A Minibinder on an MD-2-Related Lipid-Recognition Protein: Notes on Its Interface

The surface covered by this binder is a patch of strands and loops, rich in tryptophan, tyrosine and proline, with a few charged and polar residues around it. It belongs to an MD-2-related lipid-recognition protein-like protein from Calanoida, an order of small crustaceans. The binder is a minibinder of 87 residues. It meets the patch with its first strand, its third strand and the loop before it, and its long second helix.

Target sequence: MKLQLSVLFSLLGLLGCMEAKLCFEECSDVGALQNVEIHGCYRRSTYPHKQNFRCRGRVGPPCTVVRGQTVYLDLKWTAGGFTNITQDVVWQSGFLDLPWAGMETDICKYTNNGSACSQPGIQGETNHLMFPIYISEYYPAGKYNLKWKIMEHPSLAELTCFLFTIKIV

Starting binder sequence: MSEEKEKKIAVVLPVKKELLDELIKRLKEKAKVNITILKDPETDDPYALLIKELPVKVDDELSEYEKRKELGKFVVKVLDEVIEESK

Modelled complex:
């Protein structure tokens, strides 16, 4: 029985794709946003041994997340200092750009291992966000086009901005 | 500016169709909001609610961002109540 091949393919799909880079497009001129990853997402590929796909901005193989699970947005940037840090997560639906209701906005406890809650971010230094995203079982399955902004509060000065797509199953 | 105030405070909530009727009812009971069901243009299947706060000039101290944040918190609180009561 070659369950090992199909199980191995599923495990490789989960393990290999769960830490794969996200295809994204920057929407800010101010940030030096480096790798953007989602831990816990996966990609199905008709070529399972092809590991170095190419992104064309936000266009690339879909990154799939599963309802009922938590995935982690992992990103680093070096532009802009801040005293307080917040985010605005926007769902792009057709011609609409609307804030996603209930996405957590106060992100200091997820930034620089929580030190951002008590220490300012210094311009030119690397900042690291590891933000948990719970994928609600009450979300419809489908593709979601997202604009993710990280900002200083209360000025709302933009620190970085990027666009990407996920598929929720 | 005038463009800012002609645009109502709004958020979007992706939500399965099974919760729509109760959620809309509860939101309207608890707040002055307009609610639009967003539907897939190809299948006509509902996939989200667009929730707009009705324009009431009661608090000019909060920015548009803070108002959207508060509206989003309210919407999720109501959703959680609906989910809990459906168990």
């Amino acid at each position: 029985m070659k369950l090992q091949l199909s199980v191995l393919f599923s495990l490789l799909g989960l393990l290999g794709c769960m830490e794969a880079k996200l295809c994204f497009e920057e929407c800010s001129d101010v940030g030096a946003l480096q790798n953007v990853e989602i831990h816990g997402c996966y990609r199905r590929s008709t070529y399972p041994h092809k590991q170095n796909f190419r992104c064309r901005g936000r266009v690339g193989p879909p990154c799939t997340v599963v309802r009922g699970q938590t995935v982690y947005l992992d990103l680093k940037w070096t532009a802009g200092g801040f005293t307080n840090i917040t985010q605005d997560v926007v769902w792009q639906s057709g011609f609409l750009d609307l804030p996603w209701a209930g996405m957590e906005t106060d992100i200091c406890k997820y930034t620089n291992n929580g030190s951002a809650c008590s220490q300012p971010g210094i311009q030119g230094e690397t900042n690291h966000l590891m933000f948990p995203i719970y994928i609600s079982e009450y979300y419809p399955a489908g593709k979601y086009n997202l604009k993710w902004k990280i900002m200083e509060h209360p000025s709302l000065a933009e620190l970085t901005c990027f666009l990407f797509t996920i598929k929720i199953v | 500016m005038s463009e800012e105030k002609e645009k109502k405070i709004a958020v979007v909530l992706p939500v399965k169709k099974e919760l729509l009727d109760e959620l809309i009812k509860r939101l309207k009971e608890k707040a002055k909001v307009n609610i639009t069901i967003l539907k897939d243009p190809e299948t006509d299947d509902p996939y989200a609610l667009l929730i707009k706060e009705l324009p009431v000039k009661v608090d000019d101290e909060l920015s548009e961002y803070e108002k959207r944040k508060e509206l989003g918190k309210f919407v999720v609180k109501v959703l959680d109540e609906v989910i809990e009561e459906s168990k």

All structures here were computed, not measured, and each reported effect rests on how a structure prediction model scored the interface. Whether any of these proteins binds in reality is unknown. The starting binder was the first reference. Each mutant was built from the reference of the moment and replaced it only if predicted binding improved.

The first mutant carried two mutations, Val12 to Pro and Tyr65 to Phe. Val12, on the first strand, lay against the target's Trp91 and Leu98 and shared backbone hydrogen bonds with Pro99 and Ala101. Tyr65, on the second helix, sat among Thr86, Asp88, Thr105, Met151 and Leu156, and its side chain hydrogen-bonded to Thr86 and to the backbone of Gln87. Predicted binding was greatly reduced, and the reference stayed. The model gave no reliable placement, so no new contacts could be read. Proline has no backbone N-H, which may have cost the strand its pairing, but the two mutations were not separated.

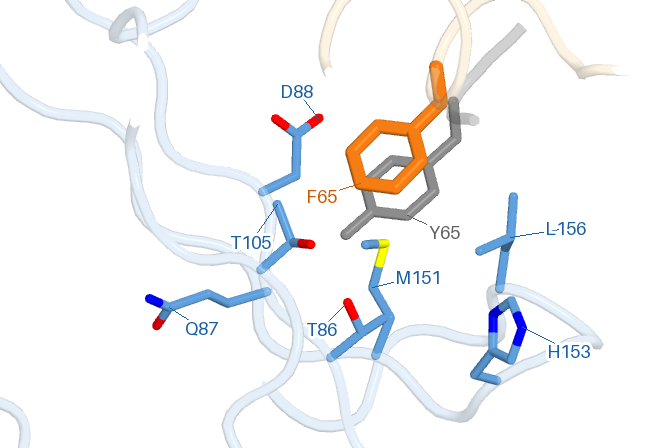
Tyr65 to Phe, with the old side chain in gray, the new one in orange and target residues in blue, including Thr86, Gln87, Asp88 and Met151. Here and below, any dashes link polar atoms that lie close in one sampled model; the text counts only contacts that most of the models share.

The next mutant had one mutation, Pro14 to Arg. Pro14, near the end of the first strand, nestled against the target's Trp91, Trp100, Tyr139 and Tyr144. Predicted binding was greatly reduced, so the reference was kept. The binder could not be placed with confidence. A likely reason is that a long, charged side chain suited this aromatic pocket poorly.

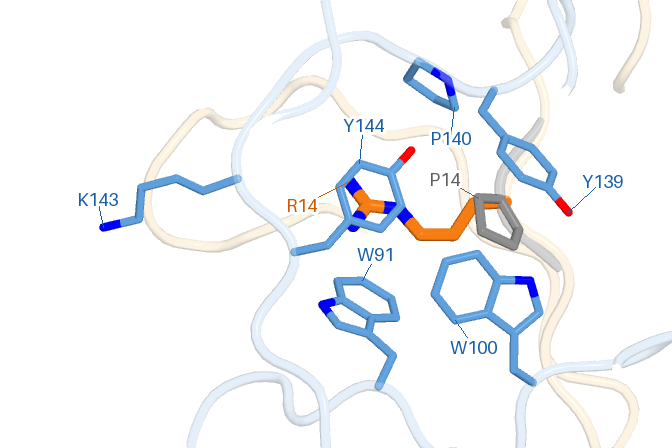
Pro14 to Arg, shown with target residues Trp91, Trp100, Tyr139, Pro140 and Tyr144.

Then came Val11 to Arg together with Pro14 to Leu. Val11 touched the target's Ala101, while Pro14 had the aromatic neighbors just described. This mutant too had greatly reduced predicted binding, and the reference did not change. Again there was no trustworthy pose. The new charge beside small, nonpolar Ala101 may have hurt, though leucine at position 14 could have contributed.

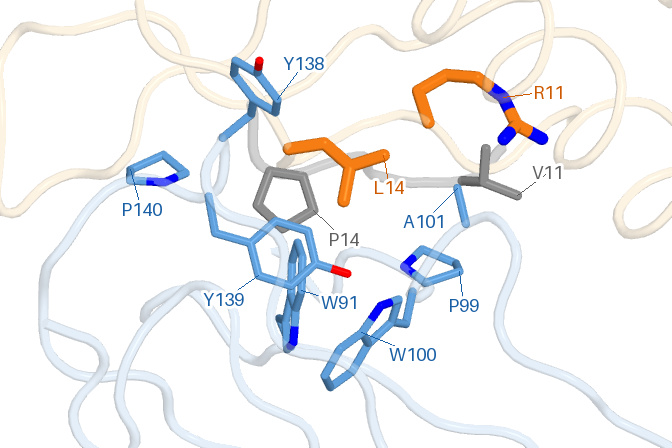
Val11 to Arg and Pro14 to Leu, shown with target residues including Trp91, Trp100, Ala101 and Tyr139.

Tyr47 to Gln and Arg68 to Tyr were tried as a pair. Tyr47, on the third strand, leaned on the target's Trp91 and Pro140 and hydrogen-bonded to Ser93. Arg68, on the second helix, formed a salt bridge with Asp88 and touched Pro99. Predicted binding was greatly reduced; the reference held. With no dependable pose, the contacts cannot be compared. The pair removed both an aromatic ring and a positive charge, and either loss might have mattered.

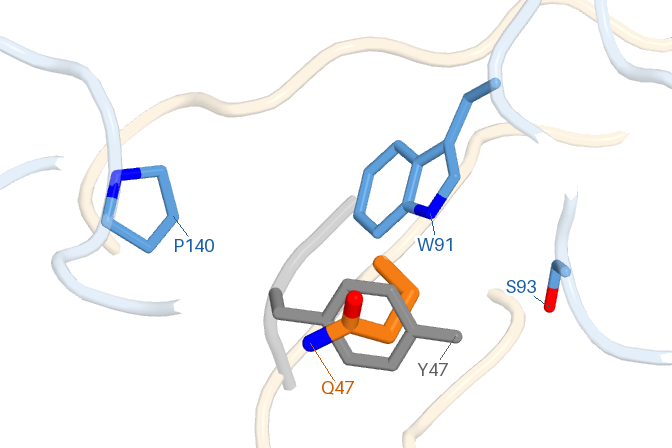
Tyr47 to Gln, shown with target residues Trp91, Ser93 and Pro140.

Another double mutant combined Val12 to Trp with Lys16 to Leu. Val12 had its contacts with Trp91 and Leu98 and its backbone bonds. Lys16 lay against Tyr138, bonded through its side chain to the backbone of Glu137, and paired backbone to backbone with Tyr138, although it also sat near the like charge of Arg67. The outcome was a great reduction in predicted binding, leaving the reference in place. No pose was reliable enough to read. Tryptophan may have been too bulky for valine's place, and leucine cannot make lysine's polar side-chain bond; the mutant does not tell these apart.

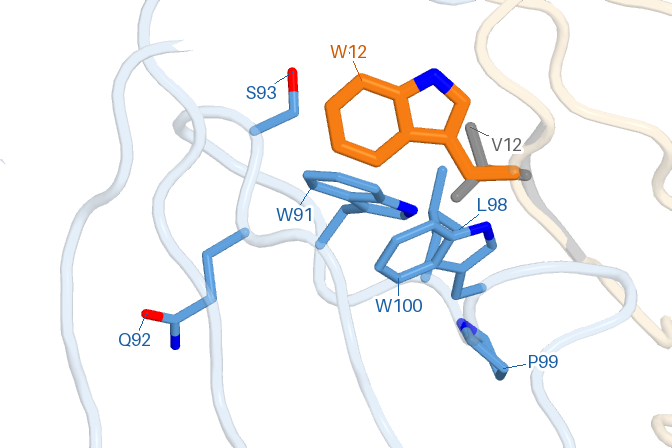
Val12 to Trp, shown with target residues including Trp91, Leu98, Pro99 and Trp100.

Ala10 to Met and Val76 to Ile followed. Ala10, on the first strand, only grazed the target's Pro99, and Val76, on the second helix, touched Gly102. Predicted binding was essentially unchanged, so the reference remained. Met10 still only grazed Pro99, while Ile76 reached Ala101 as well as Gly102. These were swaps of one nonpolar side chain for another, which may explain the small effect.

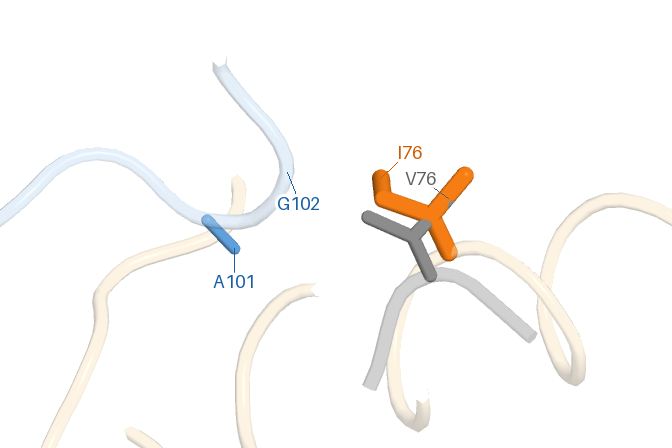
Val76 to Ile, shown with target residues Ala101 and Gly102.

The following mutant carried Asp45 to Val alone. Asp45, on the third strand, had no lasting contact with the target. Predicted binding was improved, and this mutant became the new reference. Val45 settled against Trp91, Pro140, Gly142 and Tyr144. The likely reason is that a nonpolar side chain suits these mostly nonpolar and aromatic neighbors better than a charged one. Nearby, Asp40 and Pro41 gained contacts with Ser93 and Gly94, while Tyr47 lost its contact with Pro140.

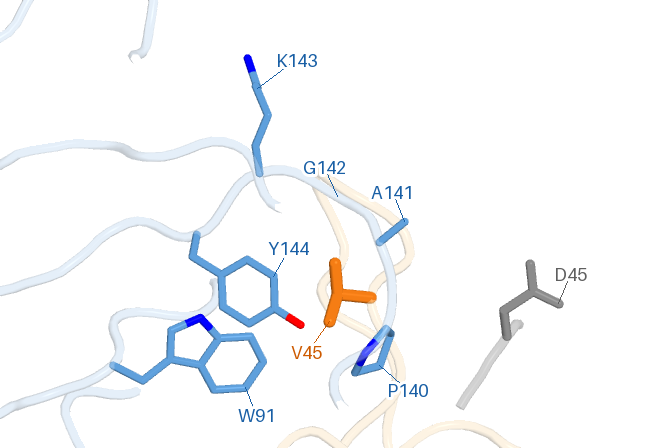
Asp45 to Val, with the old binder laid onto the new pose and target residues including Trp91, Pro140, Gly142 and Tyr144.

From that reference, Ala48 to Leu and Tyr65 to Phe were made together. Ala48, on the third strand, no longer had a steady contact with the target. Tyr65 still had its nonpolar contacts and its hydrogen bonds to Thr86 and the Gln87 backbone. Predicted binding was improved, and the double mutant became the reference. Leu48 gained no target contact. Phe65 kept the same neighbors as tyrosine but lost the hydrogen bonds. Phenylalanine's ring may have met this site's needs without the hydroxyl, but the gain belongs to the pair.

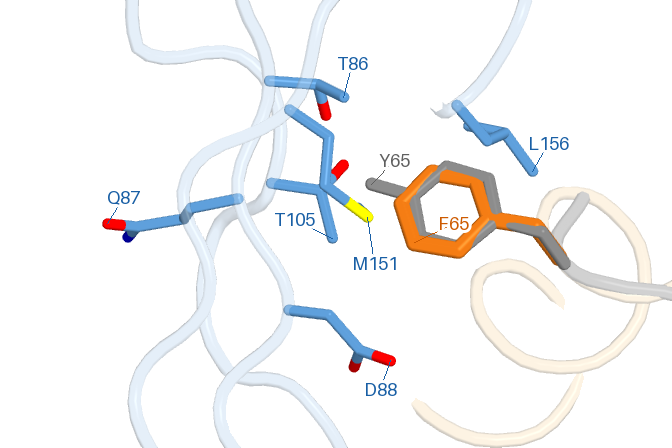
Tyr65 to Phe, shown with target residues including Thr86, Asp88, Thr105, Met151 and Leu156.

Gly72 to Lys was tested next, on the second helix, where Gly72 brushed Ala101 and Gly102. Predicted binding was unchanged within the model's resolution, and the reference was retained. Lys72 formed a salt bridge with the target's Asp88 and touched Ala101, while Leu13 elsewhere lost its own contact with Ala101. That loss may have offset the new charge pair.

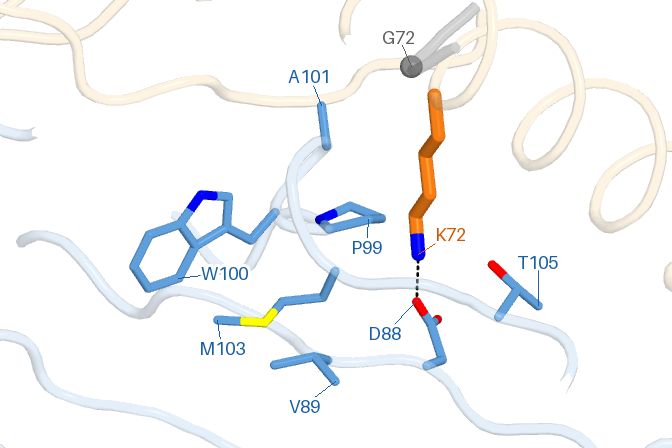
Gly72 to Lys, shown with target residues including Asp88, Trp100, Ala101 and Thr105.

A further pair was Val11 to Ile and Glu66 to Gly. Val11 touched Ala101, and Glu66, on the second helix, hydrogen-bonded to the target's His153. Predicted binding was greatly reduced, and the reference stood. Ile11 kept Ala101 and added Pro99, and Arg68 regained a salt bridge with Asp88, but Gly66 touched nothing on the target. The lost bond to His153 is a plausible contributor, though it was not tested alone.

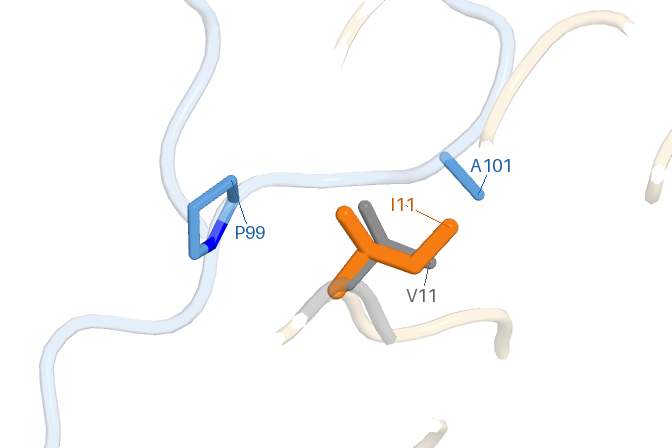
Val11 to Ile, shown with target residues Pro99 and Ala101.

Pro14 to Ser then stood by itself. In this reference Pro14 lay against Trp91, Trp100 and Tyr144. Predicted binding was reduced, and the reference was not replaced. Ser14 kept Trp91 and met Pro140, but lost Trp100 and Tyr144. A small polar side chain probably offered these rings less nonpolar surface. New contacts elsewhere, including a hydrogen bond from Asp40 to Trp91, did not make up the difference.

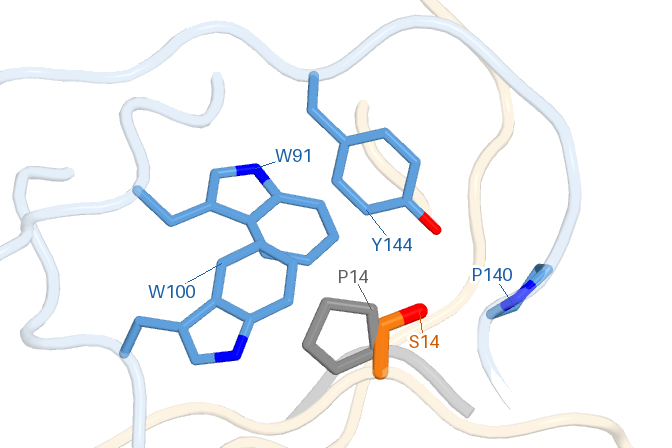
Pro14 to Ser, shown with target residues Trp91, Trp100, Pro140 and Tyr144.

Val15 to Leu was paired with Glu42 to His. Both are loop positions: Val15 skimmed Tyr138 and Pro140, and Glu42 hydrogen-bonded to the target's Asn145. Predicted binding was about the same, so the reference was carried on. Leu15 skimmed the same two residues. His42 touched Ser93 and Gly94, and its backbone, rather than its side chain, now bonded to Asn145. Keeping a polar link to Asn145 may have helped hold the prediction level.

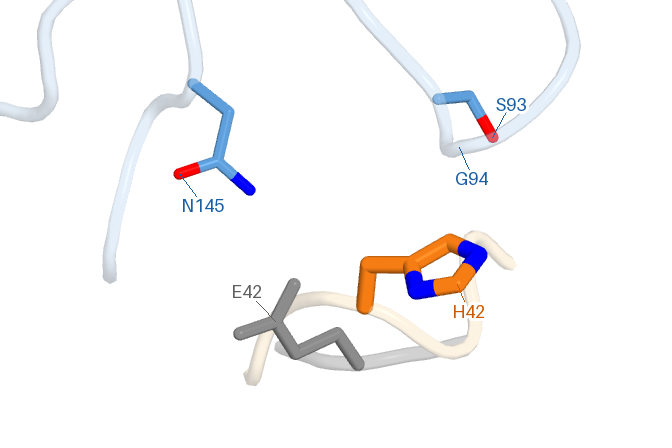
Glu42 to His, shown with target residues Ser93, Gly94 and Asn145.

Lys52 to Pro was a single mutation on the third strand, at a residue with no steady target contact. Predicted binding was greatly reduced, and the reference persisted. Pro52 did not touch the target either, and the scattered contact changes elsewhere do not explain so large an effect. Proline's missing backbone N-H may have disturbed the strand itself.

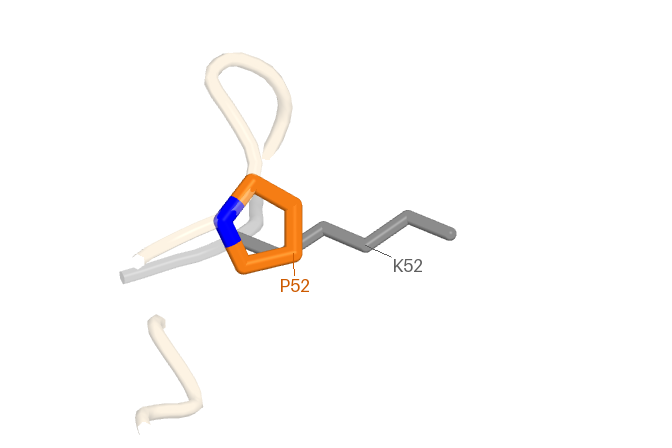
Lys52 to Pro, a position with no target residue close enough to be drawn.

Val15 to Ala and Leu19 to Glu were made together. Val15 skimmed Tyr138 and Pro140, and Leu19, on the first helix, rested on Tyr138. Predicted binding was greatly reduced; the reference was unaltered. No confident placement emerged. Exchanging a nonpolar side chain for a charged one beside the Tyr138 ring is a likely cause, but alanine at position 15 was not ruled out.

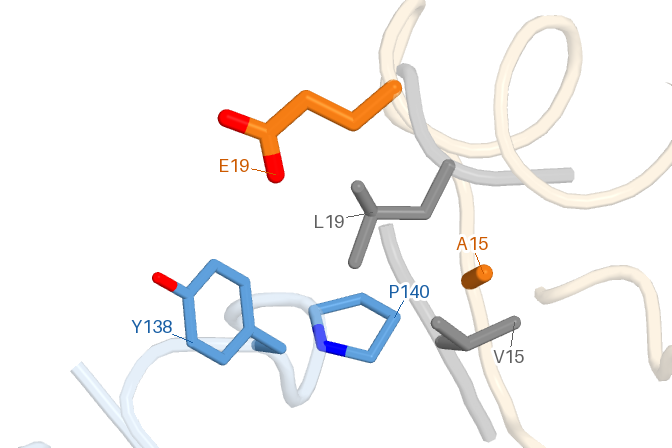
Val15 to Ala and Leu19 to Glu, with the mutant laid onto the earlier design's pose and target residues Tyr138 and Pro140.

The next pair was Pro14 to Phe and Arg68 to Ile. Pro14 touched Trp91, Trp100 and Tyr144, and Arg68 touched Pro99. Predicted binding was greatly reduced, and the reference survived. Phe14 kept all of proline's contacts and added Pro140, while Ile68 still met Pro99. Asp40 and Pro41 lost their contacts with Ser93 and Gly94, but the contacts do not account for the size of the drop.

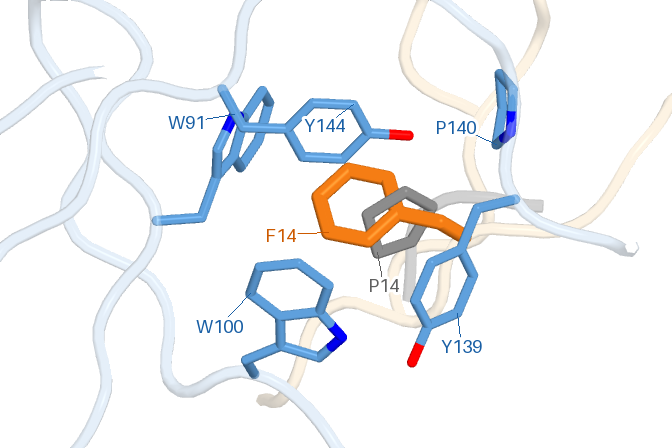
Pro14 to Phe, shown with target residues including Trp91, Trp100, Pro140 and Tyr144.

Ala10 to Gln joined Val12 to Pro in the following mutant. Ala10 touched Leu98, and Val12 held Trp91 and Leu98 alongside its backbone bonds to Pro99 and Ala101. Predicted binding was greatly reduced, with no change of reference. Gln10 had no steady contact. Pro12 met Leu98 and Pro99 but lost Trp91 and the backbone bonds, as expected of a residue without a backbone N-H. How much Gln10 added is unknown.

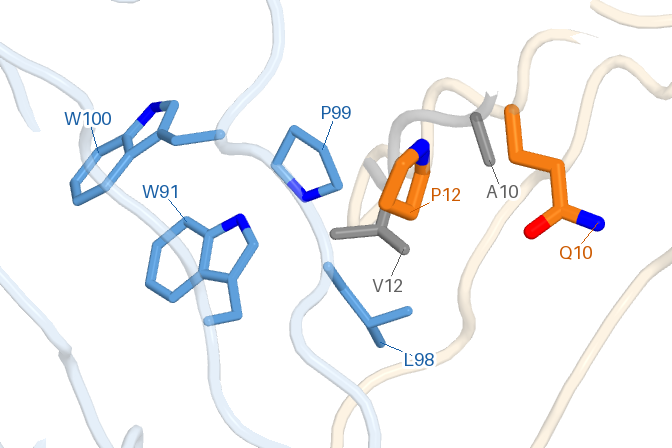
Ala10 to Gln and Val12 to Pro, shown with target residues Trp91, Leu98, Pro99 and Trp100.

Leu50 to Ile, on the third strand, was combined with Leu79 to Phe, on the second helix. Neither leucine had a steady target contact in this reference. Predicted binding was improved, and the mutant became the reference. Ile50 still touched nothing on the target, whereas Phe79 reached Ser136, Tyr138 and Tyr139. An aromatic ring beside two tyrosines is the likelier source of the gain, though Ile50 was not tested apart.

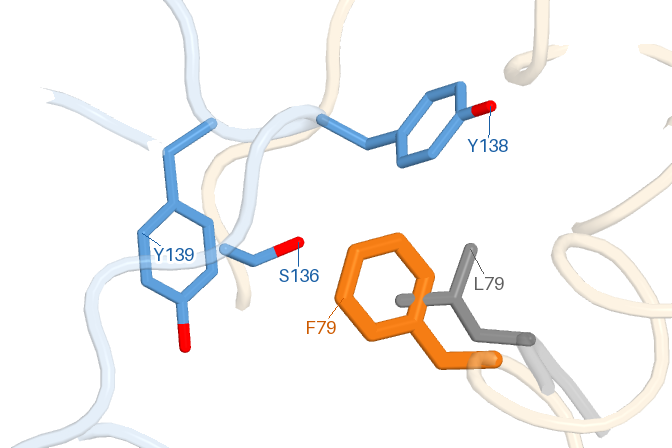
Leu79 to Phe, shown with target residues Ser136, Tyr138 and Tyr139.

Finally, Val45 to Asp and Phe79 to Leu were made together. Val45 lay against Trp91, Pro140, Gly142 and Tyr144, and Phe79 against Ser136, Tyr138 and Tyr139. Predicted binding was greatly reduced, and the reference was kept. Asp45 retained only Pro140, and Leu79 had no steady contact. The bonds from Glu42 to Asn145 and from Thr43 to the Lys143 backbone also disappeared. Losing nonpolar and aromatic contact probably explains much of this, but the shares cannot be divided.

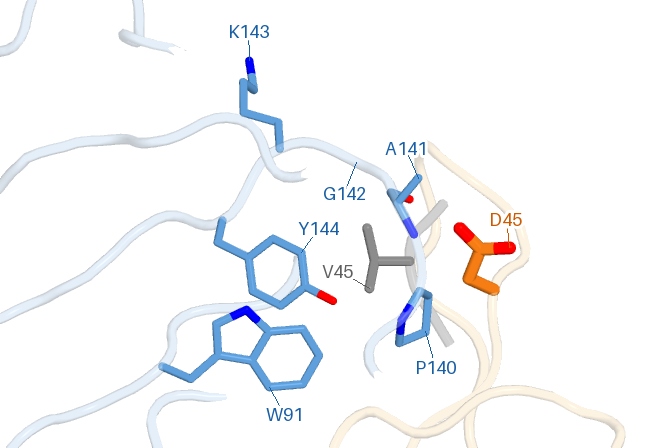
Val45 to Asp, shown with target residues including Trp91, Pro140, Gly142 and Tyr144.

The best design overall was therefore the mutant that introduced Ile50 and Phe79, which also carried Val45, Leu48 and Phe65 from earlier steps. Its predicted binding was far better than that of the starting binder, and its modelled interface was confident.

Final binder sequence: MSEEKEKKIAVVLPVKKELLDELIKRLKEKAKVNITILKDPETDVPYLLIIKELPVKVDDELSEFEKRKELGKFVVKVFDEVIEESK

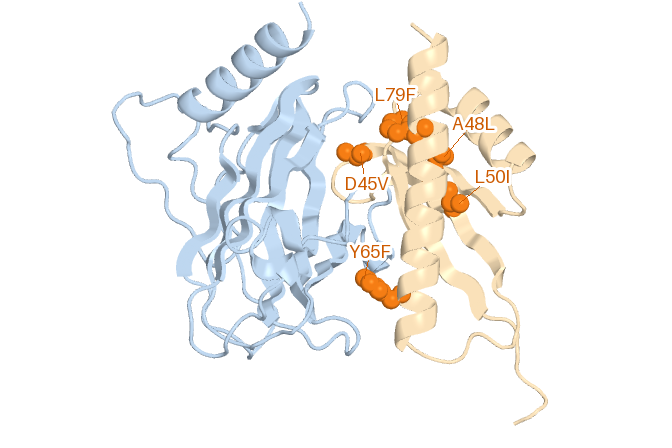
The whole final complex, with the target in pale blue, the binder in pale orange and the side chains that differ from the start as orange spheres.

Taken together, the predictions favor a binder that meets this target with nonpolar and aromatic side chains, framed by a few polar bonds. On the first strand, they favor Pro14 against Trp91, Trp100 and Tyr144: arginine and serine each did worse alone, and leucine and phenylalanine did worse in company. They also favor Val12, whose backbone bonds with Pro99 and Ala101 suggest avoiding proline there, though both proline mutants carried a second mutation. On the third strand, a nonpolar residue at position 45 is the best-supported choice, since valine for aspartate helped by itself. Proline at position 52 is best avoided even though that residue never touches the target.

On the helices, the predictions favor aromatic rings at position 65, beside Met151 and Leu156, and at position 79, beside Tyr138 and Tyr139, with the caution that each phenylalanine arrived with a partner. Leu19 seems best left nonpolar. Keeping Lys16, Tyr47, Glu66 and Arg68 is also favored, but more tentatively, because each was changed only alongside another residue. An added salt bridge is no guarantee of a gain: Lys72 reached Asp88 without improving the prediction. For this target, the predictions reward fitting the aromatic patch first and adding charge only where it has a partner and displaces nothing useful.